# Substitutions in a minibinder against a bacterial DUF600 family protein

The target is a DUF600 family protein from Bacteria.

Target sequence: MIDIPYQSIFNTLQEVLPDDWHKVVFYAQYGENSYSMKYFVDSGDGVYTECFKLKGISKKDIIKAFAVIDSQIMPVRKELSKKDTWYVMTLIVDDEGNFKADYEYEDISEDSIGYYQRWKEKYLNQ

Starting binder sequence: MKIYEEKIGDIDFIFLENKNGEEMAIFIYKNGTVRVFIIQDDEIYQIHEIKEEDVDEIIKIFE

This is the structural model for those sequences.
């Protein structure tokens, strides 16, 4: 069984981080036929900027990074048993190399807006 | 319609811009999985898996 390749995911994500990033929170939500990804960057002041609003980082480069990351996650997720299948993965990485991965195992498709608001409060203090 | 094609590793990318300035990205993975992104301003609204056989039709509709 192949584990989630966290290092490969971060290497890809690092290509689309601004030079002054301090902490990044990466969000990957998976459904049956779709996914949604975002990341949020704190440059040291505790304020997170959404990936598509980062200056100097093009939307096209972000989308390419998400496709590469999806290619790293999708084969591993497809092999999971029903009880081990997660629906949201949260990766938290800082510039000191500290790393945390959290998973949501409940299908949030019927409450995705509410879940996302609670997620932002928990991980982004929003 | 503007069309850009690029290959990154084993992923084929097709980026499209129609006459209205709307953008779409299509990804074809090594395993044959195809995903479509519709890009509007600073947001990605939909990321859907589609059948490879439907790609040409989706491109025609997007024109």

All structures and outcomes described here are computational predictions, assessed at the binding interface rather than measured.

## The binder's sheet

The first variant changes binder Ile11 to Val, Phe27 to Arg and Glu49 to Val, and is predicted to bind worse than the starting design, the initial baseline. These positions lie on strands 2, 3 and 5. Neither design can be placed reliably on the target, so contacts cannot explain the difference.

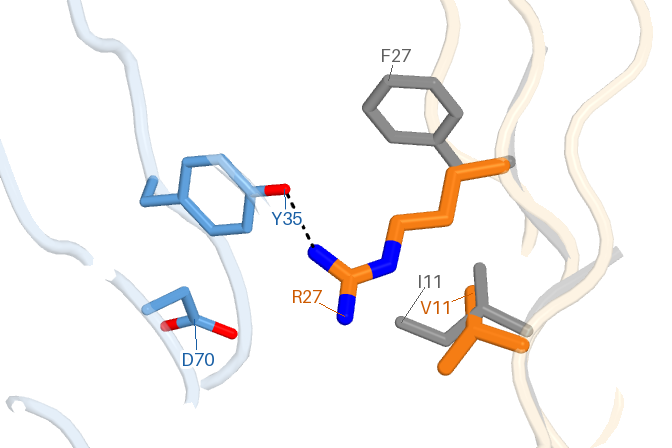
Phe27 to Arg and Ile11 to Val near target Tyr35 and Asp70, with the old binder laid onto the new pose (old side chains gray, new ones orange, target residues blue). In every panel, a dashed line is a polar contact in that particular model; the text goes by what most predictions agree on, which may be fewer bonds.

When Glu6 to Leu is compared with the baseline, the predicted advantage goes to the baseline. Strand 1 loses a negative charge, but both poses are too uncertain to show what this costs.

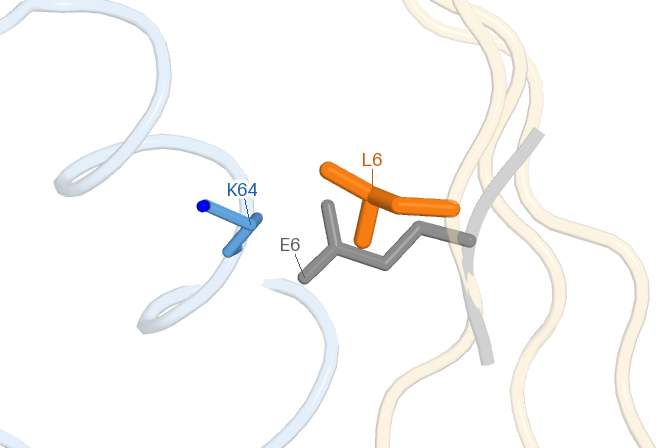
Glu6 to Leu beside target Lys64.

Of the baseline and the Arg35 to Pro variant, the better predicted binder is the baseline. Proline lacks a backbone amide hydrogen and may disturb strand 4, although there is no dependable pose to support that inference.

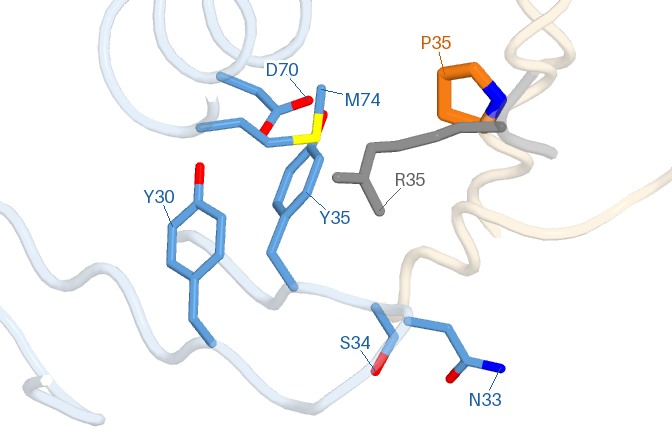
Arg35 to Pro near target Asn33, Tyr35, Asp70 and Met74.

Changing Tyr29 to Phe and Arg35 to Lys hurts predicted binding. Strand 3 loses a hydroxyl, while strand 4 keeps its charge but loses some hydrogen-bonding capacity. The pose remains unresolved, and the starting design is still the baseline.

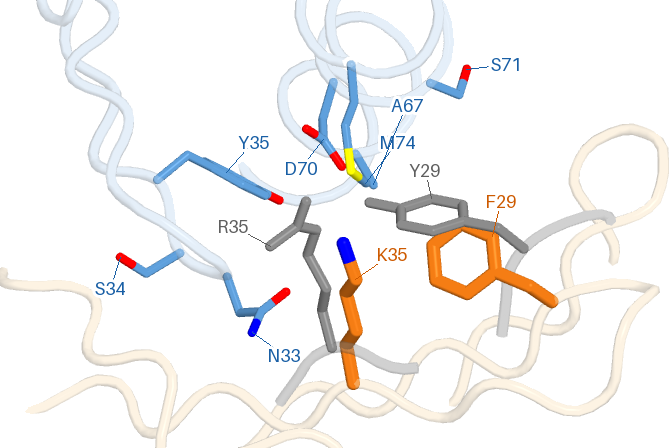
Arg35 to Lys and Tyr29 to Phe near target Tyr35, Ala67, Asp70 and Met74.

## Strands and loops facing the target

With Phe13 to Thr, Tyr45 to Leu and Ile47 to Val, the predicted advantage goes to the variant, which becomes the baseline. A credible pose now emerges. On strand 5, Val47 rests against target Tyr35 and forms a backbone-to-backbone hydrogen bond with it, suggesting strand pairing, which suits valine. Leu45, in the preceding loop, grazes target Tyr35 and Ser36, while Thr13 on strand 2 makes no consistent contact. No single substitution can be credited.

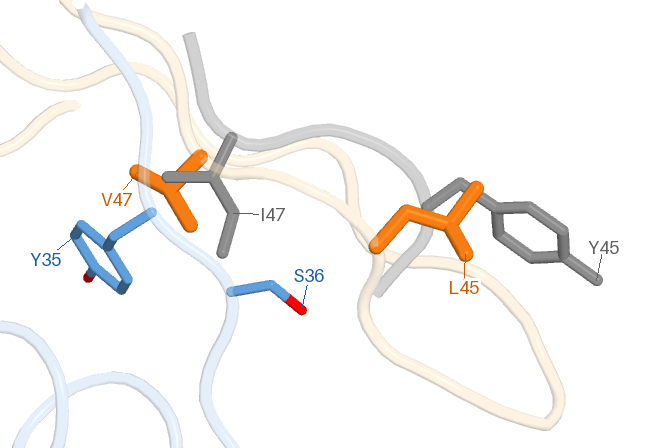
Ile47 to Val and Tyr45 to Leu beside target Tyr35 and Ser36.

Between the baseline and a variant carrying Glu6 to Asp, Glu23 to Ile and Phe27 to Met, the better predicted binder is by far the baseline. There, Glu6 forms a salt bridge with target Lys64; on strand 3, Glu23 brushes target Lys60 and Phe27 covers target Ile63 and Ala67. The variant no longer docks reliably, perhaps because charge pairing and hydrophobic fit are disturbed together.

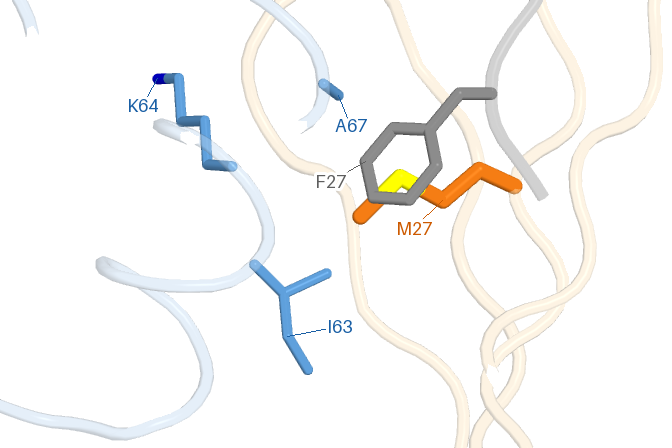
Phe27 to Met opposite target Ile63, Lys64 and Ala67.

The substitution Ile44 to Leu helps predicted binding and is carried forward. In this loop, isoleucine contacts target Phe52, whereas leucine lies against target Tyr27, Ser36 and Tyr116. Binder Gln46 also gains a hydrogen bond to target Ser34. Since the two side chains are isomers, shape is the likely cause: leucine branches farther from the backbone.

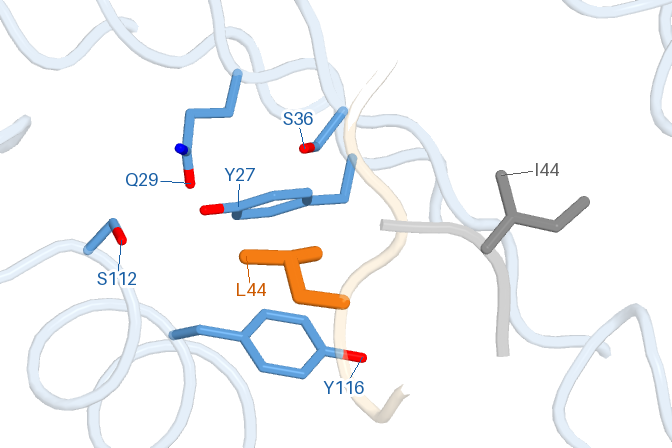
Ile44 to Leu near target Tyr27, Ser36 and Tyr116, with the old binder laid onto the new pose.

For Leu45 to Thr against the baseline, the computed advantage lies with the variant, and it is adopted. The backbone hydrogen bond to target Ser36 persists, but leucine's contact with target Phe52 disappears, as does the bond from binder Gln46 to target Ser34. These losses do not explain the improvement.

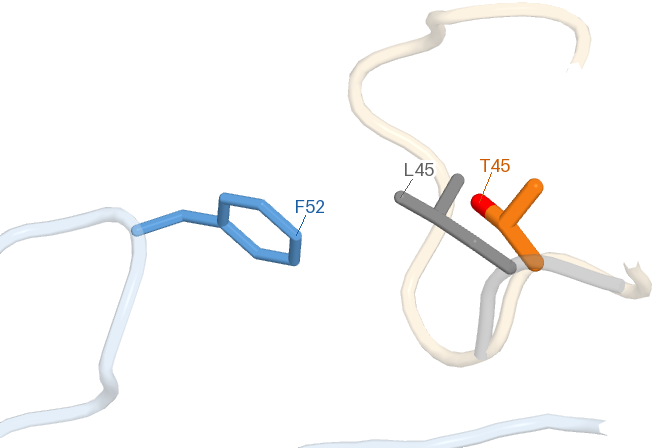
Leu45 to Thr near target Phe52.

Of the baseline and a variant with Thr45 to Leu and Gln46 to Lys, the baseline is expected to bind better. Position 45 keeps its backbone bond to target Ser36, and its loop neighbour Lys46 leans on target Ser34, which glutamine only skims. Nothing in these contacts accounts for the decline.

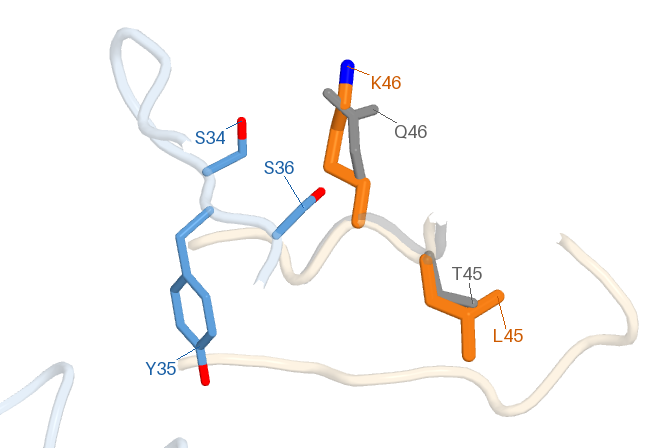
Gln46 to Lys and Thr45 to Leu along target Ser34, Tyr35 and Ser36.

## The target's helices

Replacing Phe15 with Leu weakens modelled binding. From strand 2, phenylalanine lies across Lys60 and Lys64 of a target helix, while leucine retains only Lys60. Binder Phe27 picks up contact with target Lys64, and binder Arg35 gains a hydrogen bond to the backbone of target Asn33, but these adjustments apparently do not compensate in this setting.

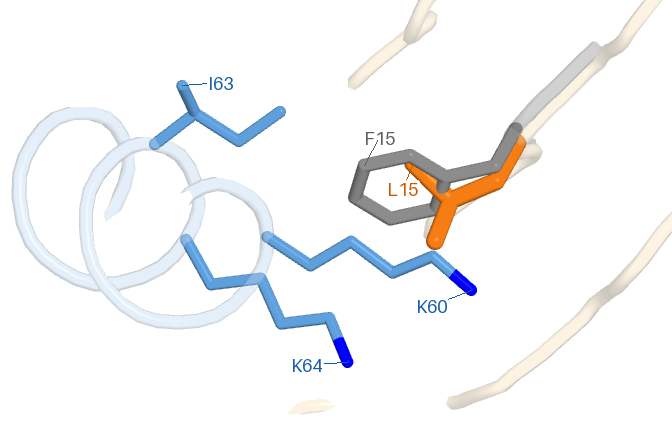
Phe15 to Leu opposite target Lys60, Ile63 and Lys64.

When Glu6 to Asp, Phe15 to Ala and Leu44 to Phe are combined, the baseline holds a large predicted advantage. Asp6 preserves the salt bridge with target Lys64, and binder Phe27 gains contact with that lysine, but Ala15 has no lasting contact. Phe44 meets target Ile113 and Tyr116, giving up leucine's contacts with Tyr27 and Ser36. Lost packing at position 15 and extra bulk at 44 are both plausible causes.

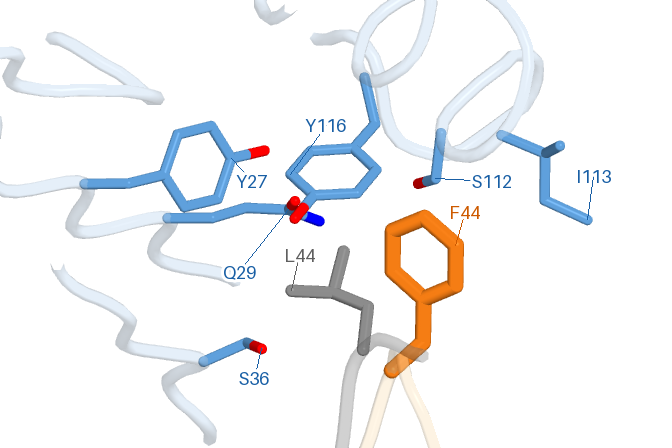
Leu44 to Phe among target Tyr27, Ser36, Ile113 and Tyr116.

Between the baseline and a variant with Ile8 to Val, Gln40 to Thr and His48 to Ile, the better predicted binder is the variant, and all three are kept. Before and after, position 8 on strand 1 contacts target Lys64, loop position 40 has no stable partner, and position 48 on strand 5 grazes target Asn33 and Ser34. Binder Leu44 loses contact with target Tyr27, leaving the gain unexplained.

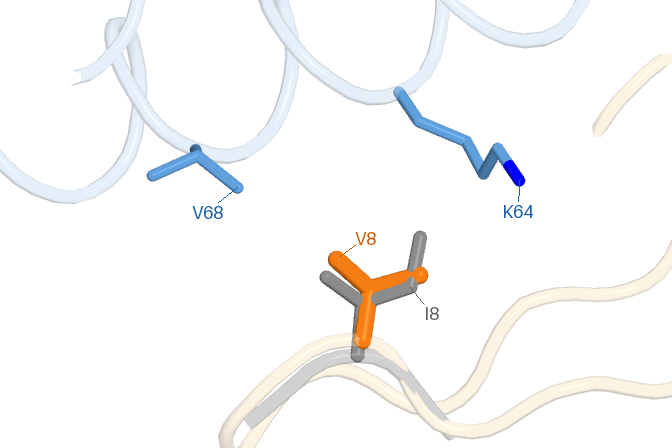
Ile8 to Val beside target Lys64 and Val68.

Together, Asn31 to Phe, Arg35 to Met and Glu43 to Lys greatly hurt predicted binding. Loop residue 31 trades a slight touch on target Met74 for packing against Pro75. Met35 keeps target Tyr35 and adds Met74, but forfeits arginine's salt bridge with Asp70. Lys43, also in a loop, keeps the backbone bond to target Lys38 but loses glutamate's packing against Tyr116, hydrogen bond to Gln117 and salt bridge with Lys120.

Binder Asp41 also loses its salt bridge with target Lys59, and binder Leu44 its contact with target Ile113. The new hydrophobic contacts seem a poor exchange for matched charges, although the individual effects cannot be separated.

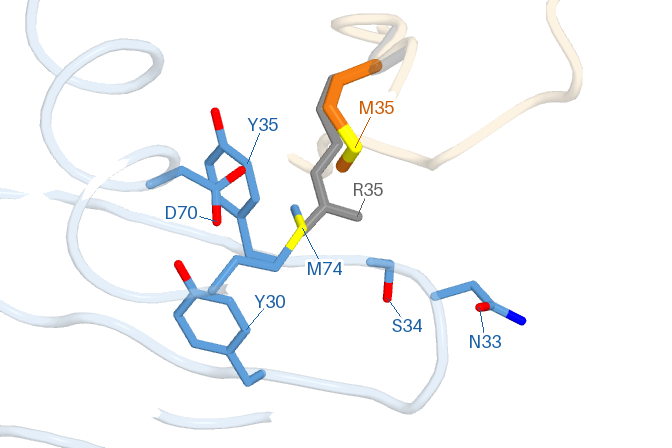
Arg35 to Met near target Tyr35, Asp70 and Met74.

## The binder's loop and neighbouring strands

With Val36 to Ala and Gln46 to Lys, the predicted advantage goes to the variant, the new baseline. Position 36 on strand 4 has no consistent target contact in either form, while Lys46 again settles against target Ser34. Elsewhere, binder Phe15 reaches target Ile63, binder Arg35 bonds to the backbone of target Asn33, and the backbone of binder Thr40 bonds to target Lys59. Lys46 also appears in an earlier, poorer variant, so the accompanying residues probably matter.

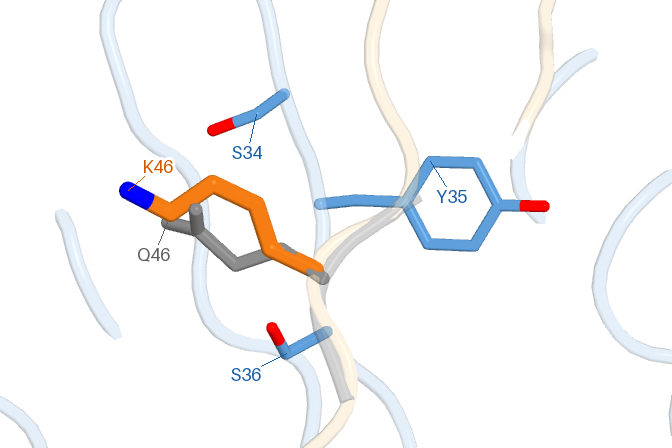
Gln46 to Lys beside target Ser34, Tyr35 and Ser36.

Of the baseline and a variant with Ile11 to Val, Thr45 to Leu and Glu49 to Gln, the variant is computed to bind better and is carried forward. Each position keeps its partners: Val11 rests on target Ala67 and Val68, Leu45 bonds through its backbone to target Ser36, and Gln49 contacts and pairs backbones with target Asn33. Binder Val8 gains target Val68, while binder Ile39 loses target Lys59. A subtle resettling on the helix may contribute.

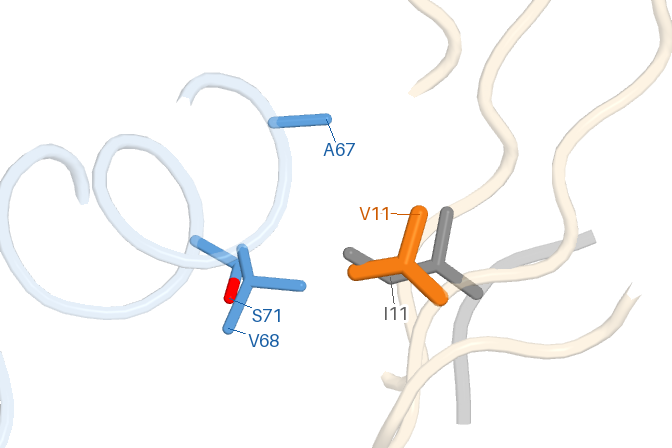
Ile11 to Val opposite target Ala67, Val68 and Ser71.

Changing Asp41 to Glu leaves predicted binding about the same, so the baseline stands. Both acids make only glancing contact with target Lys59 from the loop, and the extra length appears to add nothing.

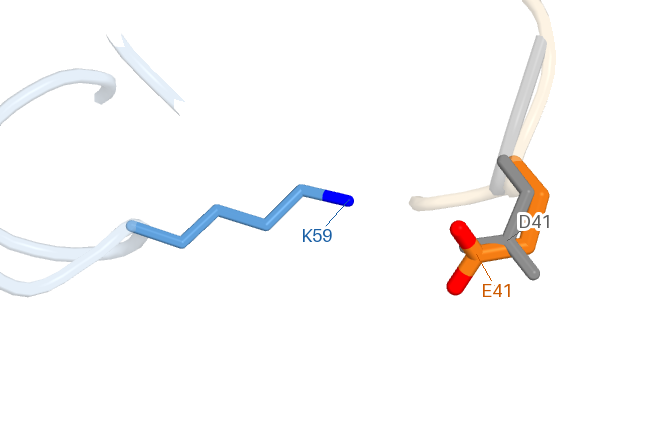
Asp41 to Glu near target Lys59.

Phe15 to Val against the baseline is roughly a predicted tie, and phenylalanine stays. Its ring covers target Lys60, Ile63 and Lys64, whereas valine merely brushes the lysines, and in the variant binder Glu6 approaches the like-charged target Asp61. New contacts from binder Phe27 to target Lys64 and binder Ile39 to target Lys59 may offset these costs. An aromatic ring therefore seems dispensable in this setting.

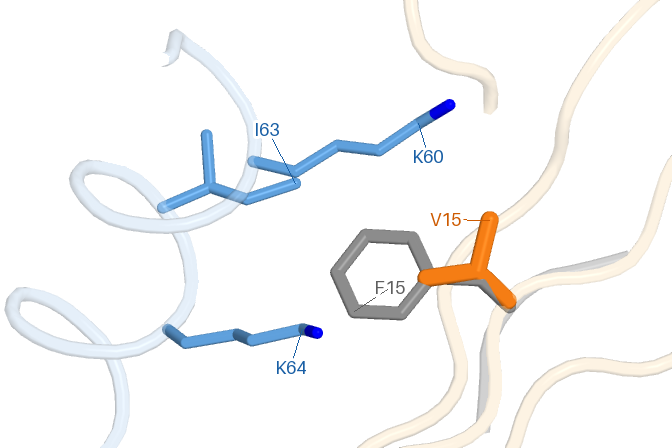
Phe15 to Val opposite target Lys60, Ile63 and Lys64.

## The interface as a whole

The best design is the baseline established by Ile11 to Val, Thr45 to Leu and Glu49 to Gln. It has a confidently modelled interface and is predicted to bind far better than the starting design.

Final binder sequence: MKIYEEKVGDVDTIFLENKNGEEMAIFIYKNGTVRAFIITDDELLKVIQIKEEDVDEIIKIFE

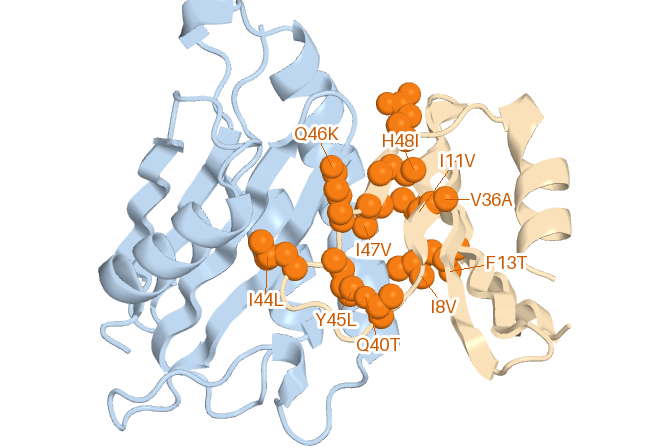
The final complex, with the target pale blue, the binder pale orange and side chains that differ from the start as orange spheres.

The predictions favor a binder whose backbone at positions 43, 45, 47 and 49 hydrogen-bonds to target Lys38, Ser36, Tyr35 and Asn33, respectively. Within this stretch, leucine is preferred to isoleucine at position 44, near target Tyr116, while the choices at 45 and 46 appear to depend on context.

Against the target helix from Lys60 to Met74, they favor a largely hydrophobic sheet, with valines at binder positions 8 and 11 and phenylalanines at 15, 27 and 37, although valine also serves at 15 in the final design. Polar partners border this patch: binder Glu6 and Glu23 for target Lys64 and Lys60, binder Tyr29 and Arg35 for target Asp70, and, on another helix, binder Glu43 for target Gln117 and Lys120.

The predictions disfavor proline at binder position 35 and leucine at 6 or 15. With less certainty, because these substitutions come in groups, they also argue against replacing Phe27, removing the Tyr29 hydroxyl, exchanging Arg35 for lysine or methionine, enlarging Leu44 or reversing the charge of Glu43.